# Reading a binder interface, change by change: a three-helix minibinder on a bacterial Imm63-domain protein

The target is an Immunity protein 63 domain-containing protein from Bacteria, and the sequence shown may be only one domain of it. The binder is a 64-residue minibinder.

Target sequence: MIIKLKNKIESEVAKIGNLKLDEFGIYFSEQPSYYPEGISVIEDGNGRYNLVFTERGEITSEIPKLDDNEVTYQILKIIIKNISSHNIDEKDVDLIDNLIKNNEFEKVSQLVEKVQENRYRYEKELFEKISPLYTSWYEREHS

Starting binder sequence: NMSLEEAIEIIQKLVKELGKKKGLSEEEAEDIIEKYTEFVKEFKGPFSPSSIVRYFLQNPDLFP

A model of the two together, with the target as the first chain:
Amino acid sequence: MIIKLKNKIESEVAKIGNLKLDEFGIYFSEQPSYYPEGISVIEDGNGRYNLVFTERGEITSEIPKLDDNEVTYQILKIIIKNISSHNIDEKDVDLIDNLIKNNEFEKVSQLVEKVQENRYRYEKELFEKISPLYTSWYEREHS
Amino acid sequence: NMSLEEAIEIIQKLVKELGKKKGLSEEEAEDIIEKYTEFVKEFKGPFSPSSIVRYFLQNPDLFP
């Protein structure tokens, strides 16, 4: 069951790049145990899954009772947001920094909004390569 | 290199000014400030204004 889910998620991820799930700290466990650092996908024994987020051996968050599509969506969202976070244009960082130094916070606000809208469009494009279902879920979260 | 206090001041300014545009309450802005400052308290490298800006842009979900 969890091996079938892992294969499904790997297949979906392959649509947006040659990416390895463990490079994002995402692990799959057939046992009711979790890794001390990262994100563990755990079967709950009722045909569903729990996502367990840990830092330094402590659970920081948990998303319980997810079906196959829901857990797939959550994993894809984590990966896509990670990809987009590393795609930030350093020229925008430098420009915002200069605007802050000059107390031009109205312009900071405008540029931040532009950067975040561009990130949302990029993230949505990645979801669109995978599935209209997951795209519509992502759009609903941001409406 | 800037001090921890200087880094927190940048976060406060960013959140408060951006929050005015979004109509955030003072309580909402303080909660967001607290979330961003946890990064600064855990950061082990030298602080710079650009590193604070980069973190802010990388973590948009903390800011509504």
């Amino acid at each position: 069951m969890i091996i079938k889910l892992k294969n499904k998620i790997e297949s979906e991820v392959a649509k947006i790049g040659n990416l390895k799930l463990d490079e994002f700290g995402i692990y799959f466990s057939e046992q009711p145990s979790y890794y001390p650092e990262g994100i563990s996908v755990i079967e709950d024994g009722n045909g569903r899954y729990n996502l367990v987020f840990t830092e330094r051996g402590e659970i920081t968050s948990e998303i319980p009772k997810l079906d196959d599509n829901e857990v797939t969506y959550q994993i894809l969202k984590i990966i896509i947001k990670n990809i987009s976070s590393h795609n930030i244009d350093e020229k925008d960082v430098d420009l915002i920094d200069n605007l802050i130094k000059n107390n031009e916070f109205e312009k900071v606000s405008q540029l931040v909004e532009k950067v975040q809208e561009n990130r949302y469009r990029y993230e949505k494009e990645l979801f669109e390569k995978i599935s209209p279902l997951y795209t519509s879920w992502y759009e609903r979260e941001h409406s | 290199n800037m001090s921890l206090e200087e880094a927190i001041e940048i976060i406060q300014k960013l959140v408060k000014e951006l929050g005015k545009k979004k109509g955030l309450s003072e309580e909402e802005a303080e909660d967001i400030i607290e979330k961003y400052t946890e990064f600064v308290k855990e950061f082990k490298g030298p602080f710079s204004p650009s590193s604070i800006v980069r973190y802010f842009l990388q973590n948009p979900d903390l800011f509504p």

All structures and binding outcomes below are computed; none has been measured in the laboratory.

The site lies mostly on helices of the target. Its apolar part includes Ile88, Val93, Ile96, Ile100, Phe105, Val108, Val112 and Val115. Around these sit acidic residues, among them Glu90, Asp94, Asp97, Glu106 and Glu113, and a few basic ones: Arg56, Lys81 and Arg119. A binder therefore has greasy surface to cover and charges to answer.

The starting binder meets this site with its first and third helices. On helix 1, Lys13, Leu14, Glu17, Leu18 and Lys21 face the target's Ile100, Phe105, Val108, Ser109, Val112 and Glu113. On helix 3, Val53, Arg54, Phe56, Leu57, Gln58, Pro60 and Asp61 cover the rest. Leu57 is the most connected: its side chain lies among the target's Ile88, Ile96, Val112 and Val115, while its backbone hydrogen-bonds to Gln116 and Arg119. Each variant below is compared with the current lead, which at first is this starting design.

1. The Lys21→Phe variant, set against the current lead, is predicted to be a stronger binder of the target. Position 21 is on helix 1, where the lysine pairs with the target's Glu113. Phenylalanine gives up that salt bridge and instead rests against Phe105, Glu106 and Ser109. The neighboring Lys22 of the binder takes over the pairing with Glu113, so the charge there is still answered. A likely reason for the gain is that an aromatic ring adds apolar contact, notably with Phe105. This variant becomes the current lead.

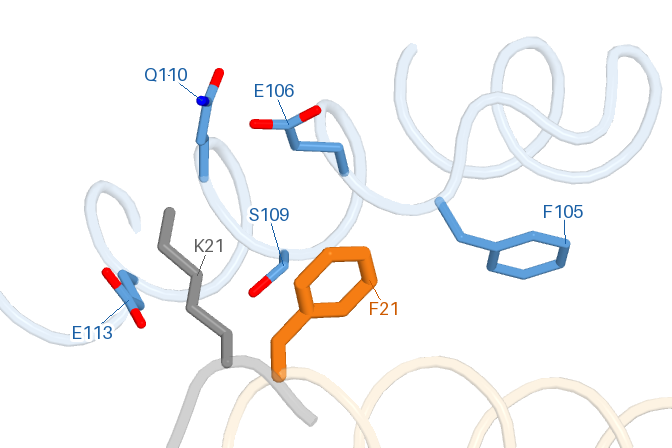
Close-up of Lys21→Phe, with the old side chain in gray, the new one in orange, and the target's Phe105, Glu106, Ser109, Gln110 and Glu113 in blue. Each close-up shows one of several predicted models, with close polar atoms joined by dashes; the discussion ignores those that don't recur across predictions.

2. If Leu18→His/Gln58→Lys is made, the binder is predicted to bind the target far worse. Leu18, on helix 1, touches the target's Val108 and Ser109; histidine there hydrogen-bonds to Ser109 and Glu113 and also touches Val112. On helix 3, Gln58 uses its side chain to hydrogen-bond to the backbone of the target's Ser85. Lysine loses that bond but stays against Ser85 and Ile88. Elsewhere, the binder's Phe21 leaves Phe105 and Glu106 for Gln110 and Glu113, and Lys13 loses a hydrogen bond to Asn103. The new contacts at position 18 look reasonable, so the contact picture does not account for so large a drop, nor does it say which mutation matters more. The current lead stays.

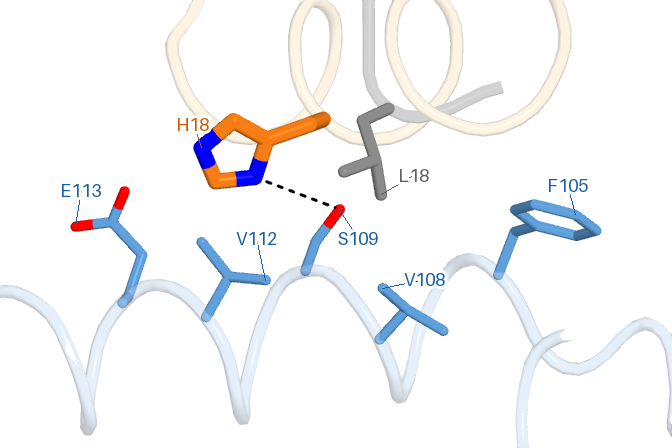
Close-up of Leu18→His, with the target's Phe105, Val108, Ser109, Val112 and Glu113.

3. Predicted affinity after Leu57→Ile stands far below that of the current lead. This is a single mutation, so the effect belongs to position 57 on helix 3. In the lead, Leu57 sits against the target's Ile88, Val93 and Ile96, and its backbone bonds to Gln116 and Arg119. Isoleucine keeps Ile88 and reaches Val112 and Val115, but loses Val93, Ile96 and both backbone hydrogen bonds. The two side chains are equally greasy and differ in shape, so the likely lesson is that apolar character alone is not enough here. The current lead stays.

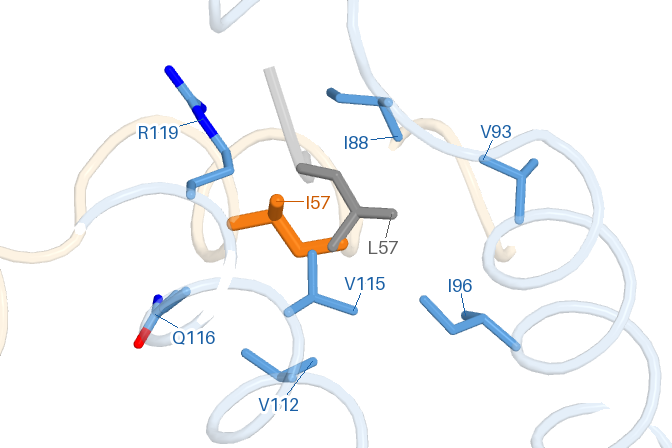
Close-up of Leu57→Ile, with the target's Ile88, Val93, Ile96, Val112, Val115, Gln116 and Arg119.

4. As a result of Arg54→Thr/Gln58→Asn, predicted affinity toward the target is lost, plainly though not drastically. Both positions are on helix 3. Arg54 forms a salt bridge with the target's Glu90 and lies along Val93; threonine keeps only a marginal contact with Val93. Asn58 loses the bond to the backbone of Ser85 and the contact with Ile88, though it gains a hydrogen bond to Arg119. Threonine is short and uncharged, so the unanswered Glu90 probably contributes, but the two mutations are not separated. The current lead stays.

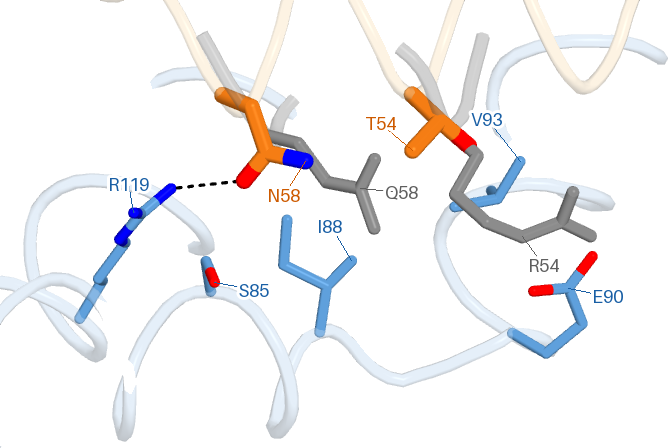
Close-up of Arg54→Thr and Gln58→Asn, with the target's Ser85, Ile88, Glu90, Val93 and Arg119.

5. Once Glu42→Asp/Arg54→Met/Asp61→Lys is in the sequence, affinity is predicted to be much lower. Glu42, on helix 2, pairs with the target's Arg56, and the shorter aspartate has no lasting contact. On helix 3, methionine at 54 trades the salt bridge with Glu90 for contact with Ile88. Asp61, only lightly placed against Lys81 in the lead, becomes a lysine that touches nothing steadily. The binder also shifts as a whole on the target, and Phe21 loses Phe105. Lysine at 61 puts like charge near the target's Lys81, which may hurt, but three mutations and a moved binder leave the cause open. The current lead stays.

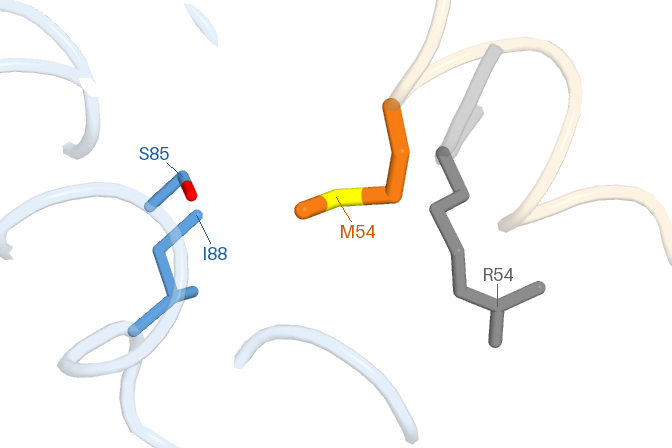
Close-up of Arg54→Met, with the old binder laid onto the new pose and the target's Ser85 and Ile88 drawn.

6. Binding by the Glu17→Leu/Pro49→Asn variant trails that of the current lead by a wide margin in the prediction. Glu17 is on helix 1, against the target's Phe105; Pro49 is on helix 3, in slight contact with Asp97. For the variant, the model does not settle on a reliable placement of the binder, so there are no new contacts to read. Leucine beside a phenylalanine sounds favorable on paper, and nothing in the contacts explains why the pair fails here. The current lead stays.

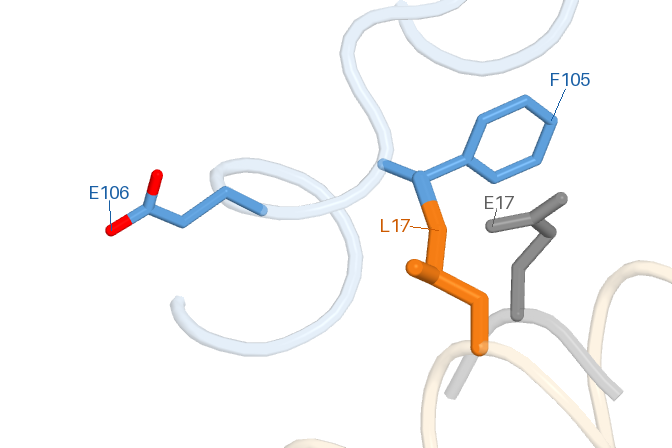
Close-up of Glu17→Leu, with the target's Phe105 and Glu106.

7. The Phe21→Tyr/Val53→Ile/Arg54→Lys variant, set against the current lead, is predicted to be an equivalent binder of the target. Tyr21 keeps Phe105 and Glu106, loses Ser109, and hydrogen-bonds to the backbone of Glu106. Ile53, on helix 3, keeps the valine's contacts with Val93, Ile96 and Asp97 and adds Ile100. Lys54 retains both the salt bridge with Glu90 and the contact with Val93. Each replacement resembles what it replaces in character, which probably explains the level result, although opposing small effects could also cancel. The current lead stays.

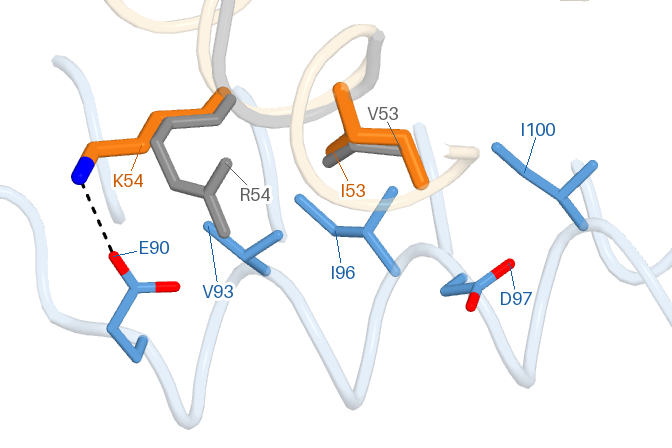
Close-up of Val53→Ile and Arg54→Lys, with the target's Glu90, Val93, Ile96, Asp97 and Ile100.

8. If Glu17→Pro/Leu57→Trp is made, the binder is predicted to bind the target far worse. Glu17 touches the target's Phe105 from helix 1, and Leu57 holds its apolar neighbors and backbone bonds from helix 3. No dependable arrangement of the variant on the target emerges, so its contacts cannot be compared. Proline tends to disrupt a helix, which may contribute, but the tryptophan arrives at the same time and the blame cannot be divided. The current lead stays.

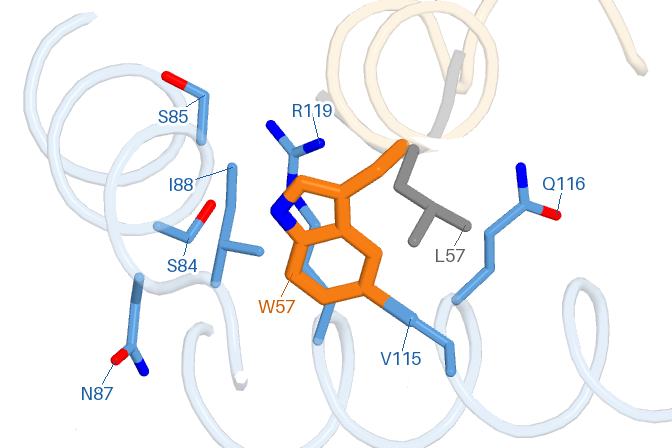
Close-up of Leu57→Trp, with the target's Ser84, Ser85, Asn87, Ile88, Val115, Gln116 and Arg119.

9. Predicted affinity after Leu18→Gln/Ser50→Lys stands above that of the current lead. On helix 1, Gln18 exchanges the leucine's contact with Val108 for hydrogen bonds to the target's Ser109 and Glu113, and it also touches Val112. On helix 3, Ser50 only grazes Val93 and Asp97, whereas Lys50 makes fuller contact with both and forms a salt bridge with Asp94. A positive charge facing acidic residues is a plausible source of the gain, but the mutations come together and neither can be credited alone. Notably, Gln18 makes much the same contacts as the histidine of variant 2. This variant becomes the current lead.

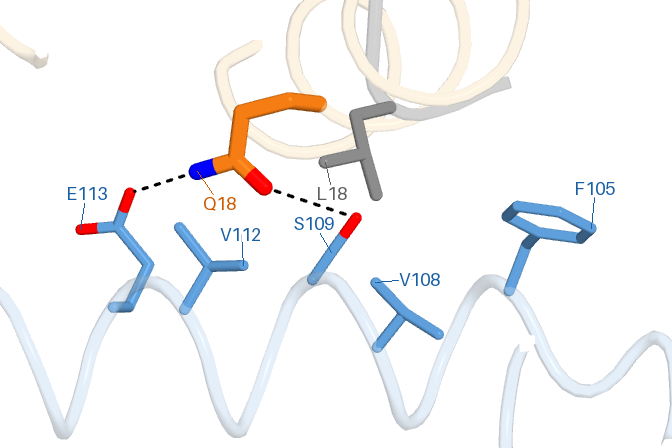
Close-up of Leu18→Gln, with the target's Phe105, Val108, Ser109, Val112 and Glu113.

10. As a result of Lys13→Glu/Phe21→Met/Gln58→Asn, predicted affinity toward the target is lost, and heavily. Glu13 still touches the target's Phe105, and Met21 still touches Ser109, Gln110 and Glu113, just as the phenylalanine does. Asn58 loses Ile88, the bond to the backbone of Ser85, and its own backbone bond to Arg119, gaining a side-chain bond to Arg119. Asparagine's shorter side chain may reach less well, but the contacts do not explain a loss of this size. The current lead stays.

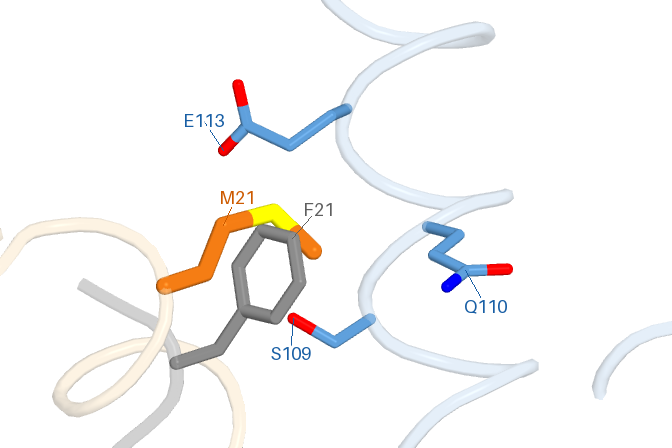
Close-up of Phe21→Met, with the target's Ser109, Gln110 and Glu113.

11. Once Phe21→Met/Leu57→Gln is in the sequence, affinity is predicted to be far lower. In the lead, Phe21 lies against the target's Ser109, Gln110 and Glu113, while Leu57 is surrounded by Ile88, Ile96, Val112 and Val115. The variant yields no trustworthy pose, so what replaces these contacts is unknown. A polar glutamine among four apolar residues is a likely contributor, though methionine at 21 changes alongside it. The current lead stays.

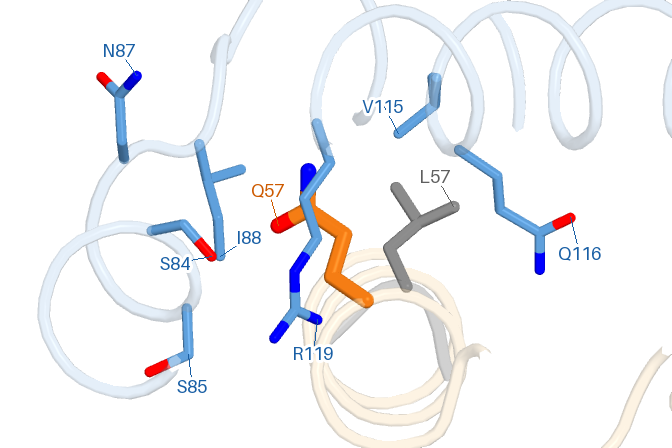
Close-up of Leu57→Gln, with the target's Ser84, Ser85, Asn87, Ile88, Val115, Gln116 and Arg119.

12. Binding by the Leu14→Asp variant falls far short of that of the current lead in the prediction. The mutation stands alone, on helix 1, where Leu14 rests against the target's Ile100. Aspartate has only faint contact with Ile100, Phe105 and Val108. Nearby, Gln18 loses its hydrogen bonds to Ser109 and Glu113. The probable reason is simple: a negative charge is poorly suited to an apolar patch. The current lead stays.

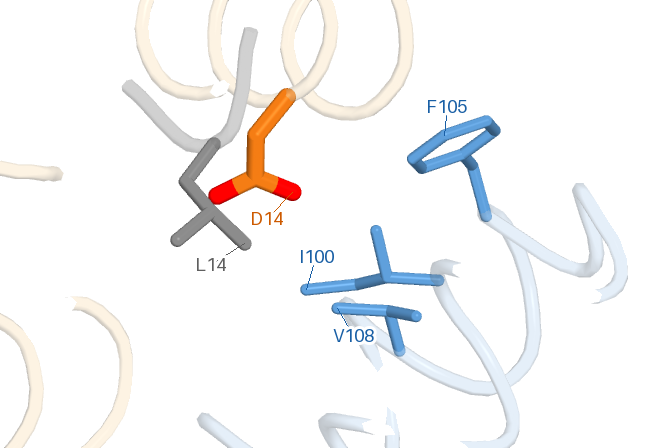
Close-up of Leu14→Asp, with the target's Ile100, Phe105 and Val108.

13. The Lys50→Arg/Arg54→Gln/Asp61→Asn variant, set against the current lead, is predicted to be a much weaker binder of the target. All three positions are on helix 3. Arg50 keeps the salt bridge with Asp94 and adds one with Glu90, but no longer touches Asp97. Gln54 loses the salt bridge with Glu90 and keeps only light contact there. Asn61 replaces a salt bridge to Lys81 with a hydrogen bond. Loss of positive charge at 54 may weigh on the result, but the three mutations are not separated. The current lead stays.

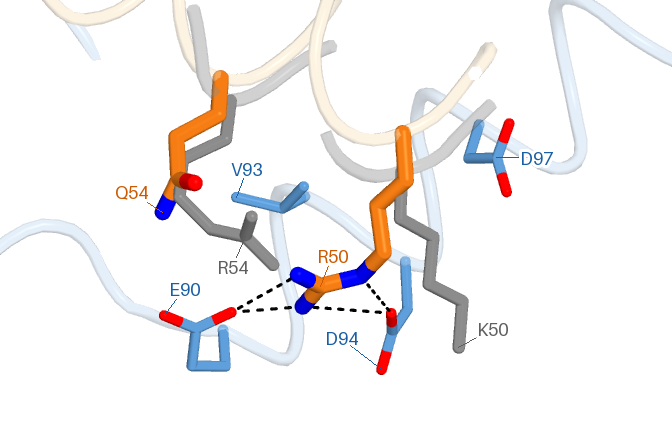
Close-up of Lys50→Arg and Arg54→Gln, with the target's Glu90, Val93, Asp94 and Asp97.

14. If Lys35→Val/Gln58→Lys is made, the binder is predicted to bind the target equally well. Position 35, on helix 2, has no steady contact with the target before or after. Lys58 gives up the side-chain bond to the backbone of Ser85 and the contact with Ser85 itself, but stays against Ile88 and keeps its backbone bond to Arg119. The retained contacts may be enough to hold the level, which suggests that the bond to Ser85 is dispensable in this setting. The current lead stays.

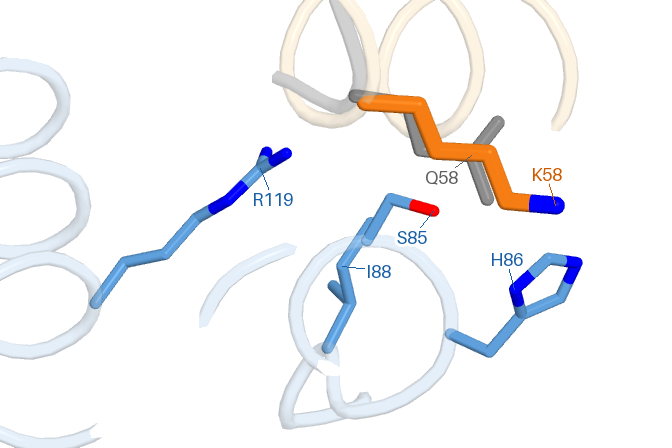
Close-up of Gln58→Lys, with the target's Ser85, His86, Ile88 and Arg119.

15. Predicted affinity after Val53→Ile/Pro60→Leu/Pro64→Asn stands above that of the current lead. Ile53 keeps the target's Val93 and Ile96 and adds Asp97 and Ile100. Leu60, near the end of helix 3, exchanges Arg119 for Val112 while keeping Gln116. Asn64, in the tail, makes only slight contact with Gln116. On helix 1, Leu14 gains Phe105 and Val108, while Gln18 loses its bond to Glu113. Extra apolar contact is the likely source of the gain, though it cannot be assigned to one mutation. This variant becomes the current lead.

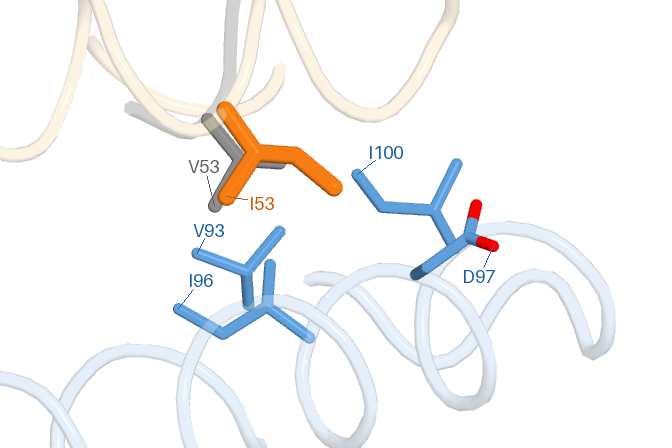
Close-up of Val53→Ile, with the target's Val93, Ile96, Asp97 and Ile100.

16. As a result of Glu42→Ile/Asp61→His, predicted affinity toward the target is neither gained nor lost. Glu42 pairs with the target's Arg56 from helix 2, and Asp61 pairs with Lys81 from helix 3. Both salt bridges vanish, and neither new side chain finds a steady partner. The likely inference is that these two ion pairs add little overall, unless gains not visible in the contacts offset their loss. The current lead stays.

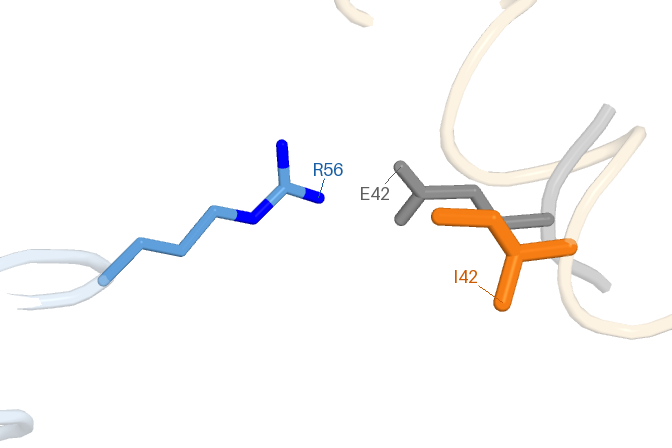
Close-up of Glu42→Ile, with the target's Arg56.

The best design overall is therefore the variant of paragraph 15. It carries Leu18→Gln, Lys21→Phe, Ser50→Lys, Val53→Ile, Pro60→Leu and Pro64→Asn, and its predicted affinity is far above that of the starting design.

Final binder sequence: NMSLEEAIEIIQKLVKEQGKFKGLSEEEAEDIIEKYTEFVKEFKGPFSPKSIIRYFLQNLDLFN

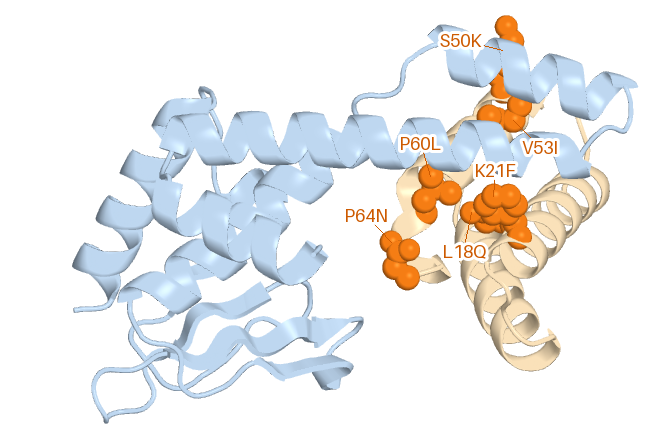
The whole final complex, with the target in pale blue, the binder in pale orange, and the side chains that differ from the start as orange spheres.

What does this target want from a binder? The predictions favor an apolar core on two helices, ringed by well-placed charge. On helix 3, position 57 is the most demanding: leucine is favored, and even isoleucine alone costs a great deal. Tryptophan and glutamine also fare badly there, each alongside another mutation. Position 53 accepts valine or isoleucine. On helix 1, position 14 needs an apolar side chain near Ile100, and aspartate is to be avoided. Position 21 favors phenylalanine over lysine; tyrosine appears tolerable, while methionine occurs only in losing combinations.

Charge matters most clearly opposite the target's acidic residues. At position 54, arginine or lysine can pair with Glu90, and every variant without a positive charge there is predicted to be weaker, always with other mutations present. Lysine at 50, facing Asp94, belongs to a favorable pair of mutations. Glutamine at 18 belongs to that same pair, while histidine appears only in a poor one, for reasons the contacts do not show.

Other positions call for more caution. Both variants that change Glu17 lose the pose, so keeping it is prudent, though neither tests it alone. At 58, lysine can be tolerated, whereas asparagine appears only in weaker variants. The salt bridges from 42 and 61 seem dispensable when replaced by isoleucine and histidine together. In short, the predictions favor protecting Leu57 and Leu14 first, keeping positive charge near Glu90 and Asp94, and adding apolar contact where it fits.